Side-chain swaps in a minibinder against a YbgC/FadM family thioesterase

The surface covered by the binder is an exposed strand with a hydrophobic patch beside it and a few charged side chains around the rim. It belongs to a YbgC/FadM family acyl-CoA thioesterase from Bacteroidota.

Target sequence: MLIAETLCNVRFSDVDSMGIVWHGNYVRYFEDGREDFGRKYGLTYLDFYHKGIFIPIVKVTCDYKKPLLYGDIARITTKFVNCESAKISYEYIIYNNKTNEIAATGSSLQVFLDINRELLLSVPAFFIDWKRENGLF

Starting binder, 94 residues: SEFDPSGGERHSYTEPKTVDGRRVTVLYEAYSDDPNMEARLRRNADRLFSVEQIRAFLELLDLLLPDVRVATASVPLPDSAGREVAVRVDVILN

Folding the sequences together gives this model.
């Protein structure tokens, strides 16, 4: 089970006219969590890029539960979802760090493209090696 | 890089497939010294790349920008001597 936790301050610029985090910023919090995961486990965008592989997001889901307010700290839990197919799946939970209430949940899906923008249906060797090194095989 | 031509002559087999009303062209390519490799590609085509895999590809393509029209895989196939040959499978949206 590979999980990373990330703390993000809710900034004044993150909130809308109602004083709650604008719904689009929850997707940015997912990105912050995914980037921390990549740094923690050695699975960054640059790790793929150096192998000539692009890993674009093709789907994001977000369910909004309790709003976050200016001055709150978002605690993002990013969980890697292991699967055999050529994709990268994450699940996210955003907590209010003080109350421990769930503010949002979501998921993301990435695929592999080569430098010719062809979709890779075979799992790249780098990703197979990464899974082995992290005990996912 | 995953289709290194140093392994012999190029062999290929191409076939149309229709999955859920959508037509694709599937190209199977391998480099091998086995003169029977094209026949082996033809005989194993459905096992090398199933209808379920094509369906999954088409679903992912619907999520991508319209300039992605090809997906590729590398699938092992034994030659006549039992040696593993890497088969490049390209699925091309018509």
């Amino acid at each position: 089970m590979l999980i990373a936790e990330t703390l993000c301050n809710v900034r004044f610029s993150d909130v809308d006219s109602m004083g709650i985090v604008w719904h689009g910023n929850y997707v940015r919090y997912f990105e912050d969590g995914r980037e921390d995961f990549g740094r923690k486990y050695g699975l960054t965008y640059l790790d793929f890029y150096h192998k000539g592989i692009f890993i674009p997001i093709v789907k994001v889901t977000c369910d909004y539960k309790k709003p976050l307010l200016y001055g709150d700290i978002a605690r993002i839990t990013t969980k890697f979802v292991n699967c055999e197919s050529a994709k990268i799946s994450y699940e996210y939970i955003i907590y209010n760090n003080k109350t421990n209430e769930i503010a949002a949940t979501g998921s993301s899906l990435q695929v592999f493209l080569d430098i010719n923008r062809e979709l890779l249906l075979s799992v790249p060797a780098f990703f197979i090696d990464w899974k082995r090194e992290n005990g996912l095989f | 890089s995953e289709f290194d031509p140093s392994g012999g002559e190029r062999h290929s087999y191409t076939e149309p497939k229709t999955v859920d009303g959508r037509r694709v062209t599937v190209l199977y390519e391998a480099y091998s010294d086995d003169p029977n490799m094209e026949a082996r590609l033809r005989r194993n085509a459905d096992r090398l790349f199933s209808v379920e895999q094509i369906r999954a590809f088409l679903e992912l393509l619907d999520l991508l920008l319209p300039d992605v029209r090809v997906a590729t895989a590398s699938v092992p196939l034994p030659d006549s001597a039992g040696r593993e040959v890497a088969v490049r499978v390209d699925v091309i949206l018509n």

In the starting complex, the binder's third strand made backbone hydrogen bonds to target Leu119 and Leu121. Its second helix and nearby loops covered those leucines along with target Val58, Val111 and Leu113, while target Arg117 and Glu118 formed salt bridges with the binder. All structures and effects on binding described here are a model's predictions, not measurements. Each mutant was made from and compared with the template, meaning the best design up to that point.

1. V68Q replaced a binder loop valine that rested against target Leu113. Predicted binding was greatly reduced, and the mutant could not be placed reliably on the target. A polar amide was probably a poor partner for the leucine. Val68 was retained.

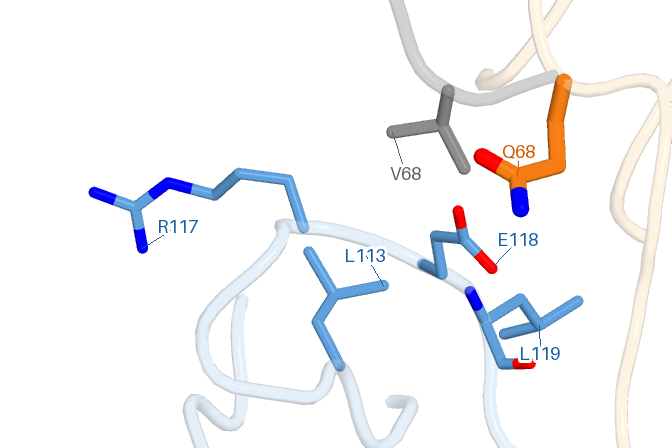
V68Q, with the old side chain in gray, the new one in orange, and target Leu113, Arg117, Glu118 and Leu119 in blue. Here and below, any dashes link polar atoms that lie close in one sampled model; some don't hold up in repeat predictions, and the text doesn't count them.

2. E15L altered the binder's first strand, where Glu15 had no lasting contact with the target. Predicted binding was essentially unchanged. Leucine found no steady partner either, which presumably explained the indifference, and the swap was not kept.

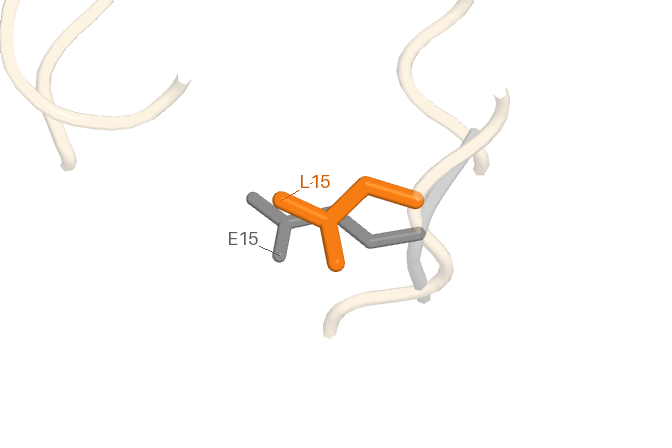
E15L, with no target residue near enough to be drawn.

3. V70A shortened binder Val70, a third-strand residue that touched target Glu118 and paired with the backbone of Leu119. Computed binding went down sharply, with no dependable bound structure, and the template stood. Alanine can make the same backbone hydrogen bond, so the loss more likely reflected valine's packing and its stronger preference for strands.

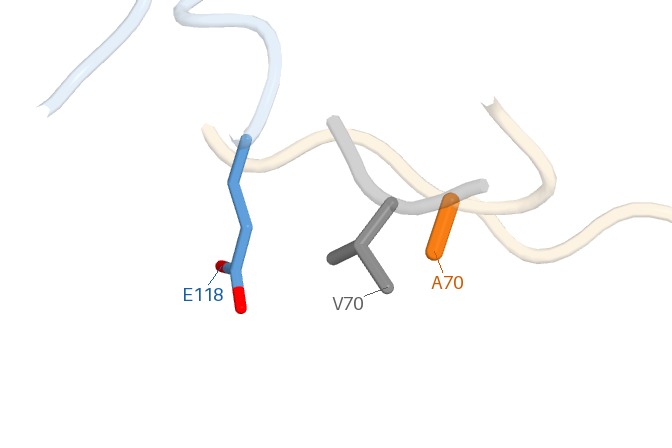
V70A beside target Glu118.

4. L64W and S74L were made together. Binder Leu64 lay in a loop against target Val58, and Ser74, in the third strand, had a backbone hydrogen bond to target Ser122. The pair was computed to be unfavorable and was dropped. The mutant's position on the target was uncertain; tryptophan may have been too bulky for the patch, but neither swap was tested alone.

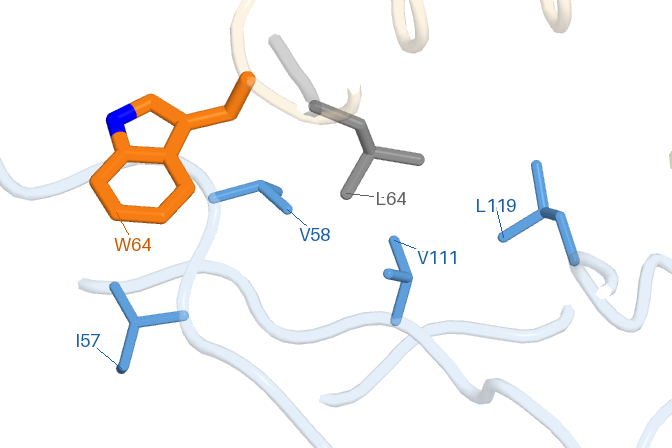
L64W among target Ile57, Val58, Val111 and Leu119.

5. S74D and R88I changed the same serine and binder Arg88, which reached from the fourth strand to form a salt bridge with target Glu118. The predicted effect was strongly negative, and neither swap was kept. No trustworthy complex emerged. Removing a positive charge and adding a negative one plausibly suited the glutamate's neighborhood badly, although the blame could not be divided.

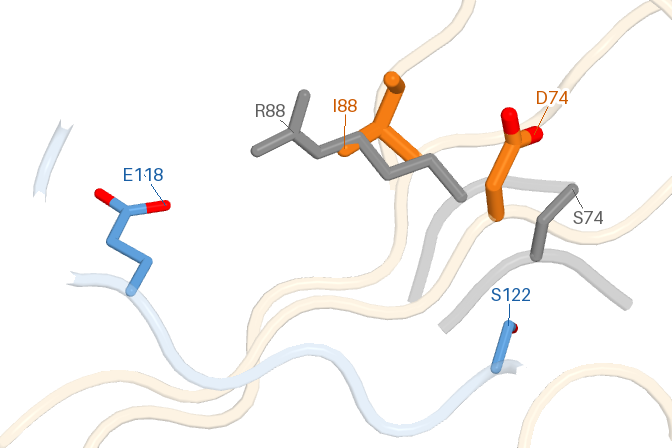
S74D and R88I with target Glu118 and Ser122.

6. S74I alone put a branched hydrophobic residue at the binder position bonded to target Ser122. Computed binding stayed about level, so the template kept serine. The hydrogen bond survived, as might be expected of one made by the backbone. Nearby, binder Thr72 gained a hydrogen bond to target Glu118 and lost its contact with Leu120.

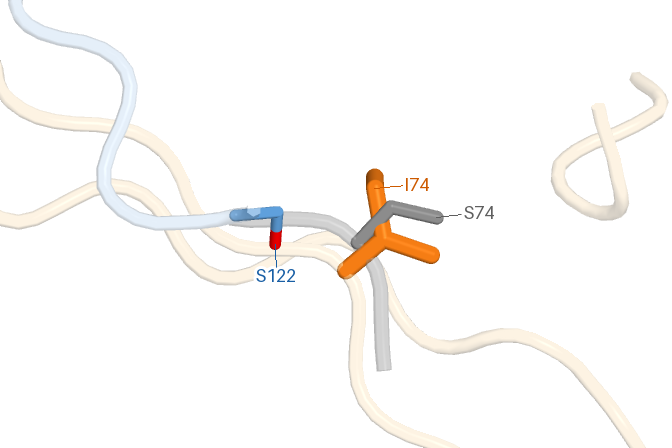
S74I next to target Ser122.

7. L63M and V68D replaced binder Leu63, which met target Val58 from the second helix, and Val68, the partner of target Leu113. Together they were predicted to weaken binding severely and were discarded. The binding mode was left unresolved. Given mutant 1, a charge at position 68 was the likelier cause, though methionine may have contributed.

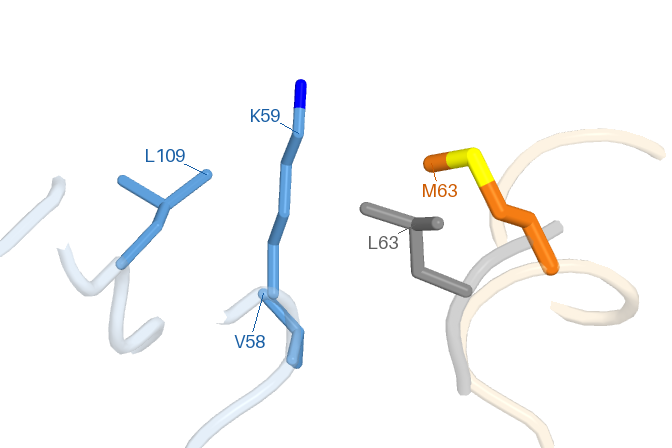
L63M with target Val58, Lys59 and Leu109.

8. D67E lengthened the binder loop aspartate that formed a salt bridge with target Arg117. The predicted effect was about neutral. Glutamate preserved the bridge and also leaned against the arginine, suggesting that either acid could serve here. Asp67 stayed.

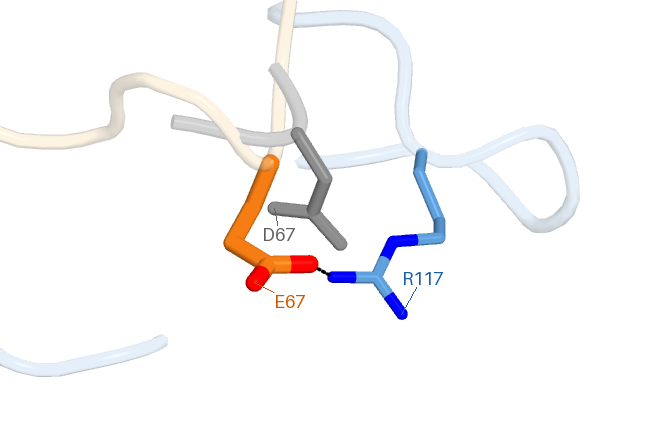
D67E and target Arg117.

9. L65P changed a loop leucine just beyond the binder's second helix that had no persistent target contact. Predicted binding was improved, and this mutant became the template. Pro65 only grazed target Arg117, too little to explain the gain. Because proline restricts the backbone, it may have steadied the loop carrying binder Leu64, Asp67 and Val68.

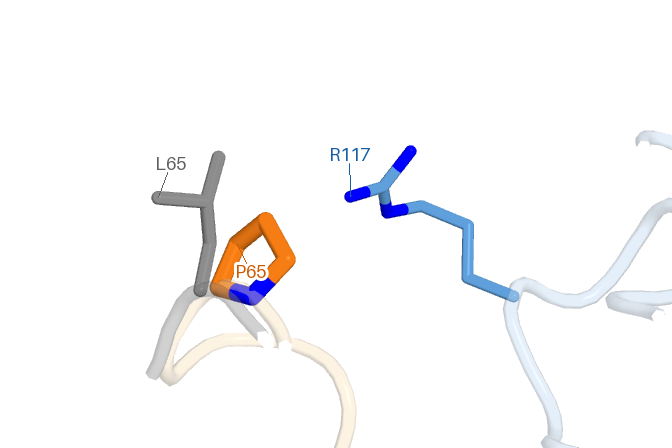
L65P near target Arg117.

10. F49D and L60A removed two large hydrophobic side chains from the binder: Phe49, in a loop against target Leu121, and Leu60, on the second helix against target Val111 and Leu119. Computed binding went down, and the pair was set aside. Asp49 had no stable contact, and Ala60 scarcely reached Leu119. Poorer coverage of the hydrophobic patch, at either site or both, was the probable cost.

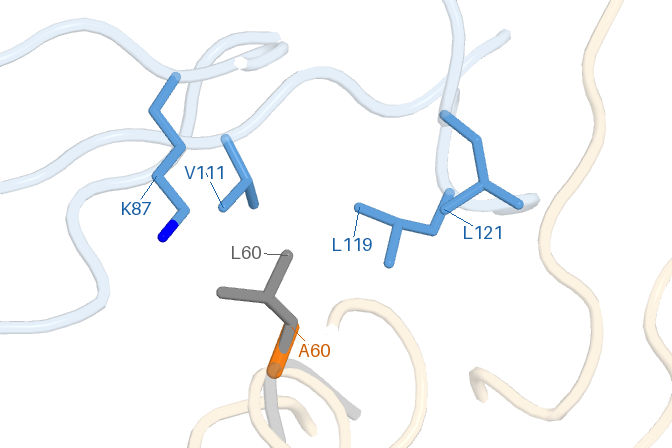
L60A with target Lys87, Val111, Leu119 and Leu121.

11. L64F was combined with R88V. In the current template, binder Leu64 nestled among target Val58, Val111 and Leu119, and Arg88 still paired with target Glu118. The mutant was computed to be highly unfavorable and was not kept. With no credible bound arrangement to inspect, crowding by the ring and loss of the salt bridge both remained possible causes.

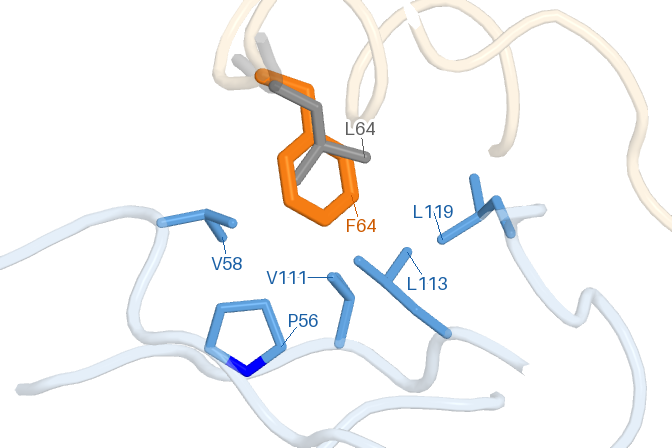
L64F among target Pro56, Val58, Val111, Leu113 and Leu119.

12. L64F was next paired with S74N, changing that same leucine and the binder serine bonded to target Ser122. Predicted binding was again much reduced, the placement was unreliable, and the template stood. All three mutants with an aromatic residue at position 64 had lost ground, which suggested limited room there, although each carried a second swap.

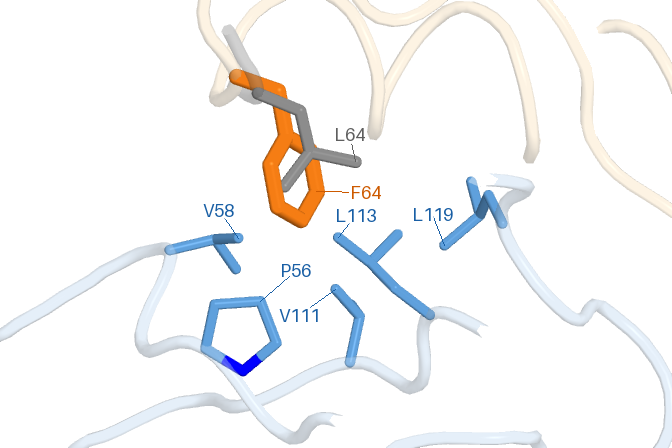
L64F, laid onto the earlier design's pose, with target Pro56, Val58, Val111, Leu113 and Leu119.

13. F49M and D90R replaced binder Phe49, which touched target Leu121, and Asp90, whose negative charge on the fourth strand sat close to that of target Glu118. The predicted effect was positive, and both swaps entered the template. Met49 kept the leucine contact, while Arg90 took over the salt bridge to Glu118 from binder Arg88. Turning a repulsion into an attraction was a plausible source of the gain, but it was not separated from the effect of methionine.

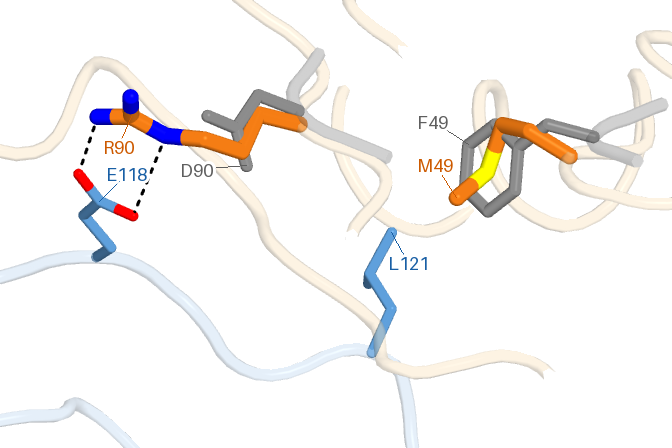
F49M and D90R with target Leu121 and Glu118.

14. T72M changed binder Thr72, which paired with the backbone of target Leu119 and Leu121 and lay against Leu120. Computed binding hardly moved, and threonine was retained. Methionine kept the backbone hydrogen bonds but lost the Leu120 contact, which therefore seemed to matter little.

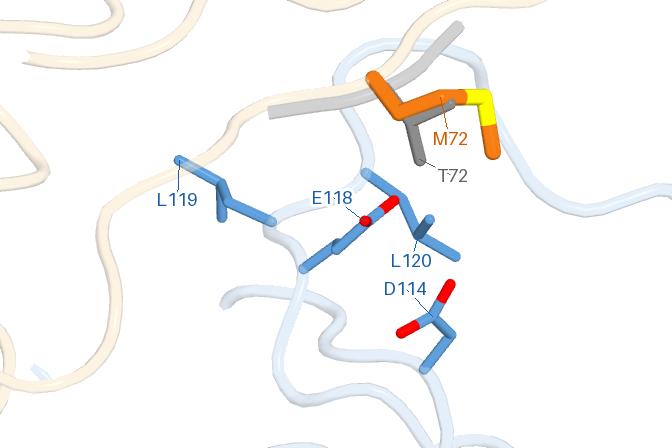
T72M with target Asp114, Glu118, Leu119 and Leu120.

15. L63E put an acid in place of the binder helix leucine that covered target Val58. The swap was predicted to weaken binding and was not adopted. Glu63 formed a salt bridge with target Lys87 and touched Leu109, while binder Leu60 and Thr72 gained contacts with target Lys87 and Glu118, respectively. However, binder Leu60 and Leu64 both left target Leu119, and Asp67 lost its bridge to target Arg117. The new ion pair apparently came with a shift that cost more than it returned.

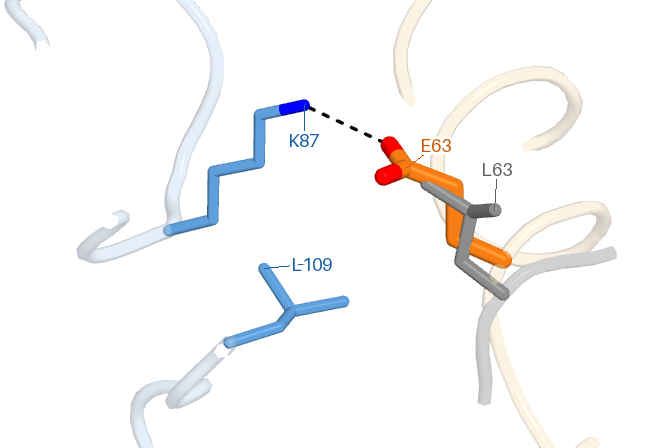
L63E, with the old binder laid onto the new pose, beside target Lys87 and Leu109.

16. F57A and S74V replaced binder Phe57, which spanned target Leu119 and Leu121 from the second helix, and Ser74, the partner of target Ser122. Computed binding went up, and both swaps were carried forward. Ala57 still touched Leu121, Val74 kept the backbone hydrogen bond, and binder Leu60 gained a contact with target Lys87. The smaller residue may have let the helix settle, or valine may have stiffened the strand, though the similar isoleucine had been neutral in mutant 6. Neither swap could be credited alone.

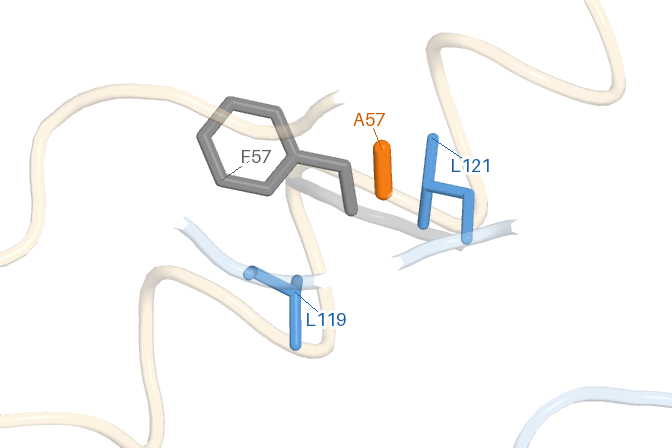
F57A with target Leu119 and Leu121.

17. T14R and T72S exchanged two binder threonines: Thr14, on the first strand with no regular target contact, and Thr72, which ran along target Leu119, Leu120 and Leu121. Predicted binding was about the same, leaving the template as it was. Arg14 found no steady partner, and Ser72 kept the backbone pairing without touching Leu120. As in mutant 14, position 72 appeared to work mainly through its backbone.

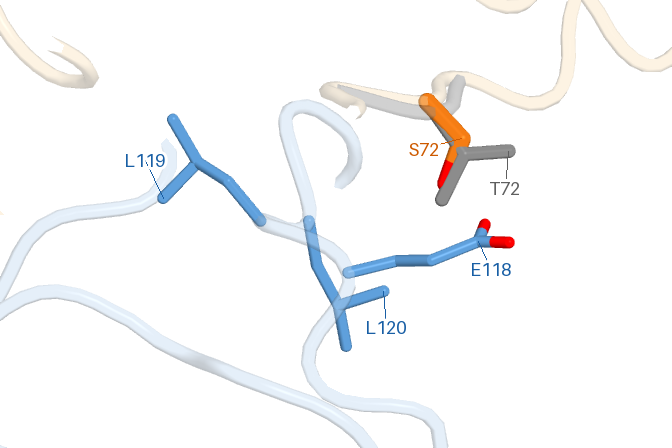
T72S with target Glu118, Leu119 and Leu120.

The best design of the series was mutant 16, which carried F49M, F57A, L65P, S74V and D90R. Its predicted binding was far better than that of the starting binder, and its interface was modelled with confidence.

Final sequence: SEFDPSGGERHSYTEPKTVDGRRVTVLYEAYSDDPNMEARLRRNADRLMSVEQIRAALELLDLLPPDVRVATAVVPLPDSAGREVAVRVRVILN

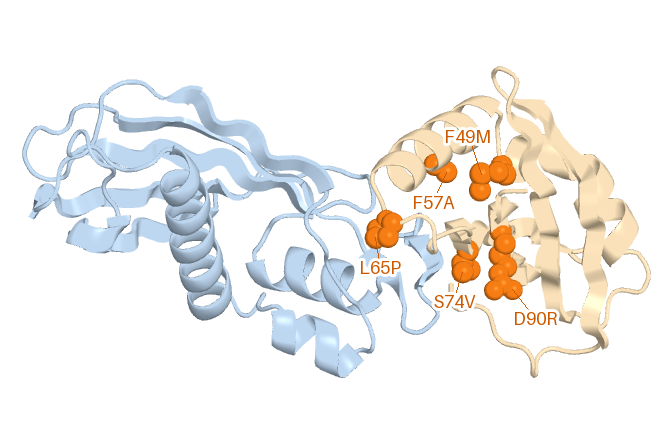
The whole final complex, with the target in pale blue, the binder in pale orange, and the side chains that differ from the start as orange spheres.

Against this target, the predictions favored a binder strand paired with the backbone of target Leu119 and Leu121. Along that strand, valine was much preferred to alanine at position 70, and Ala71 touched both leucines. Position 72 accepted threonine, methionine or serine, and position 74 accepted serine, isoleucine or valine.

Over the hydrophobic patch, they favored medium-sized aliphatic side chains: binder Leu60, Leu63, Leu64 and Val68, joined in the final complex by Leu61 against target Leu119. Proline was preferred at loop position 65, and neither position 49 nor 57 needed an aromatic ring. At the rim, the favored design set an acid at position 67 against target Arg117 and an arginine at position 90 against target Glu118. The predictions argued against polar residues at position 68 and an acid at 63. Less certainly, because the swaps came in pairs, they also disfavored aromatic bulk at 64, stripping the hydrophobic side chains from both 49 and 60, and leaving target Glu118 without a positive partner.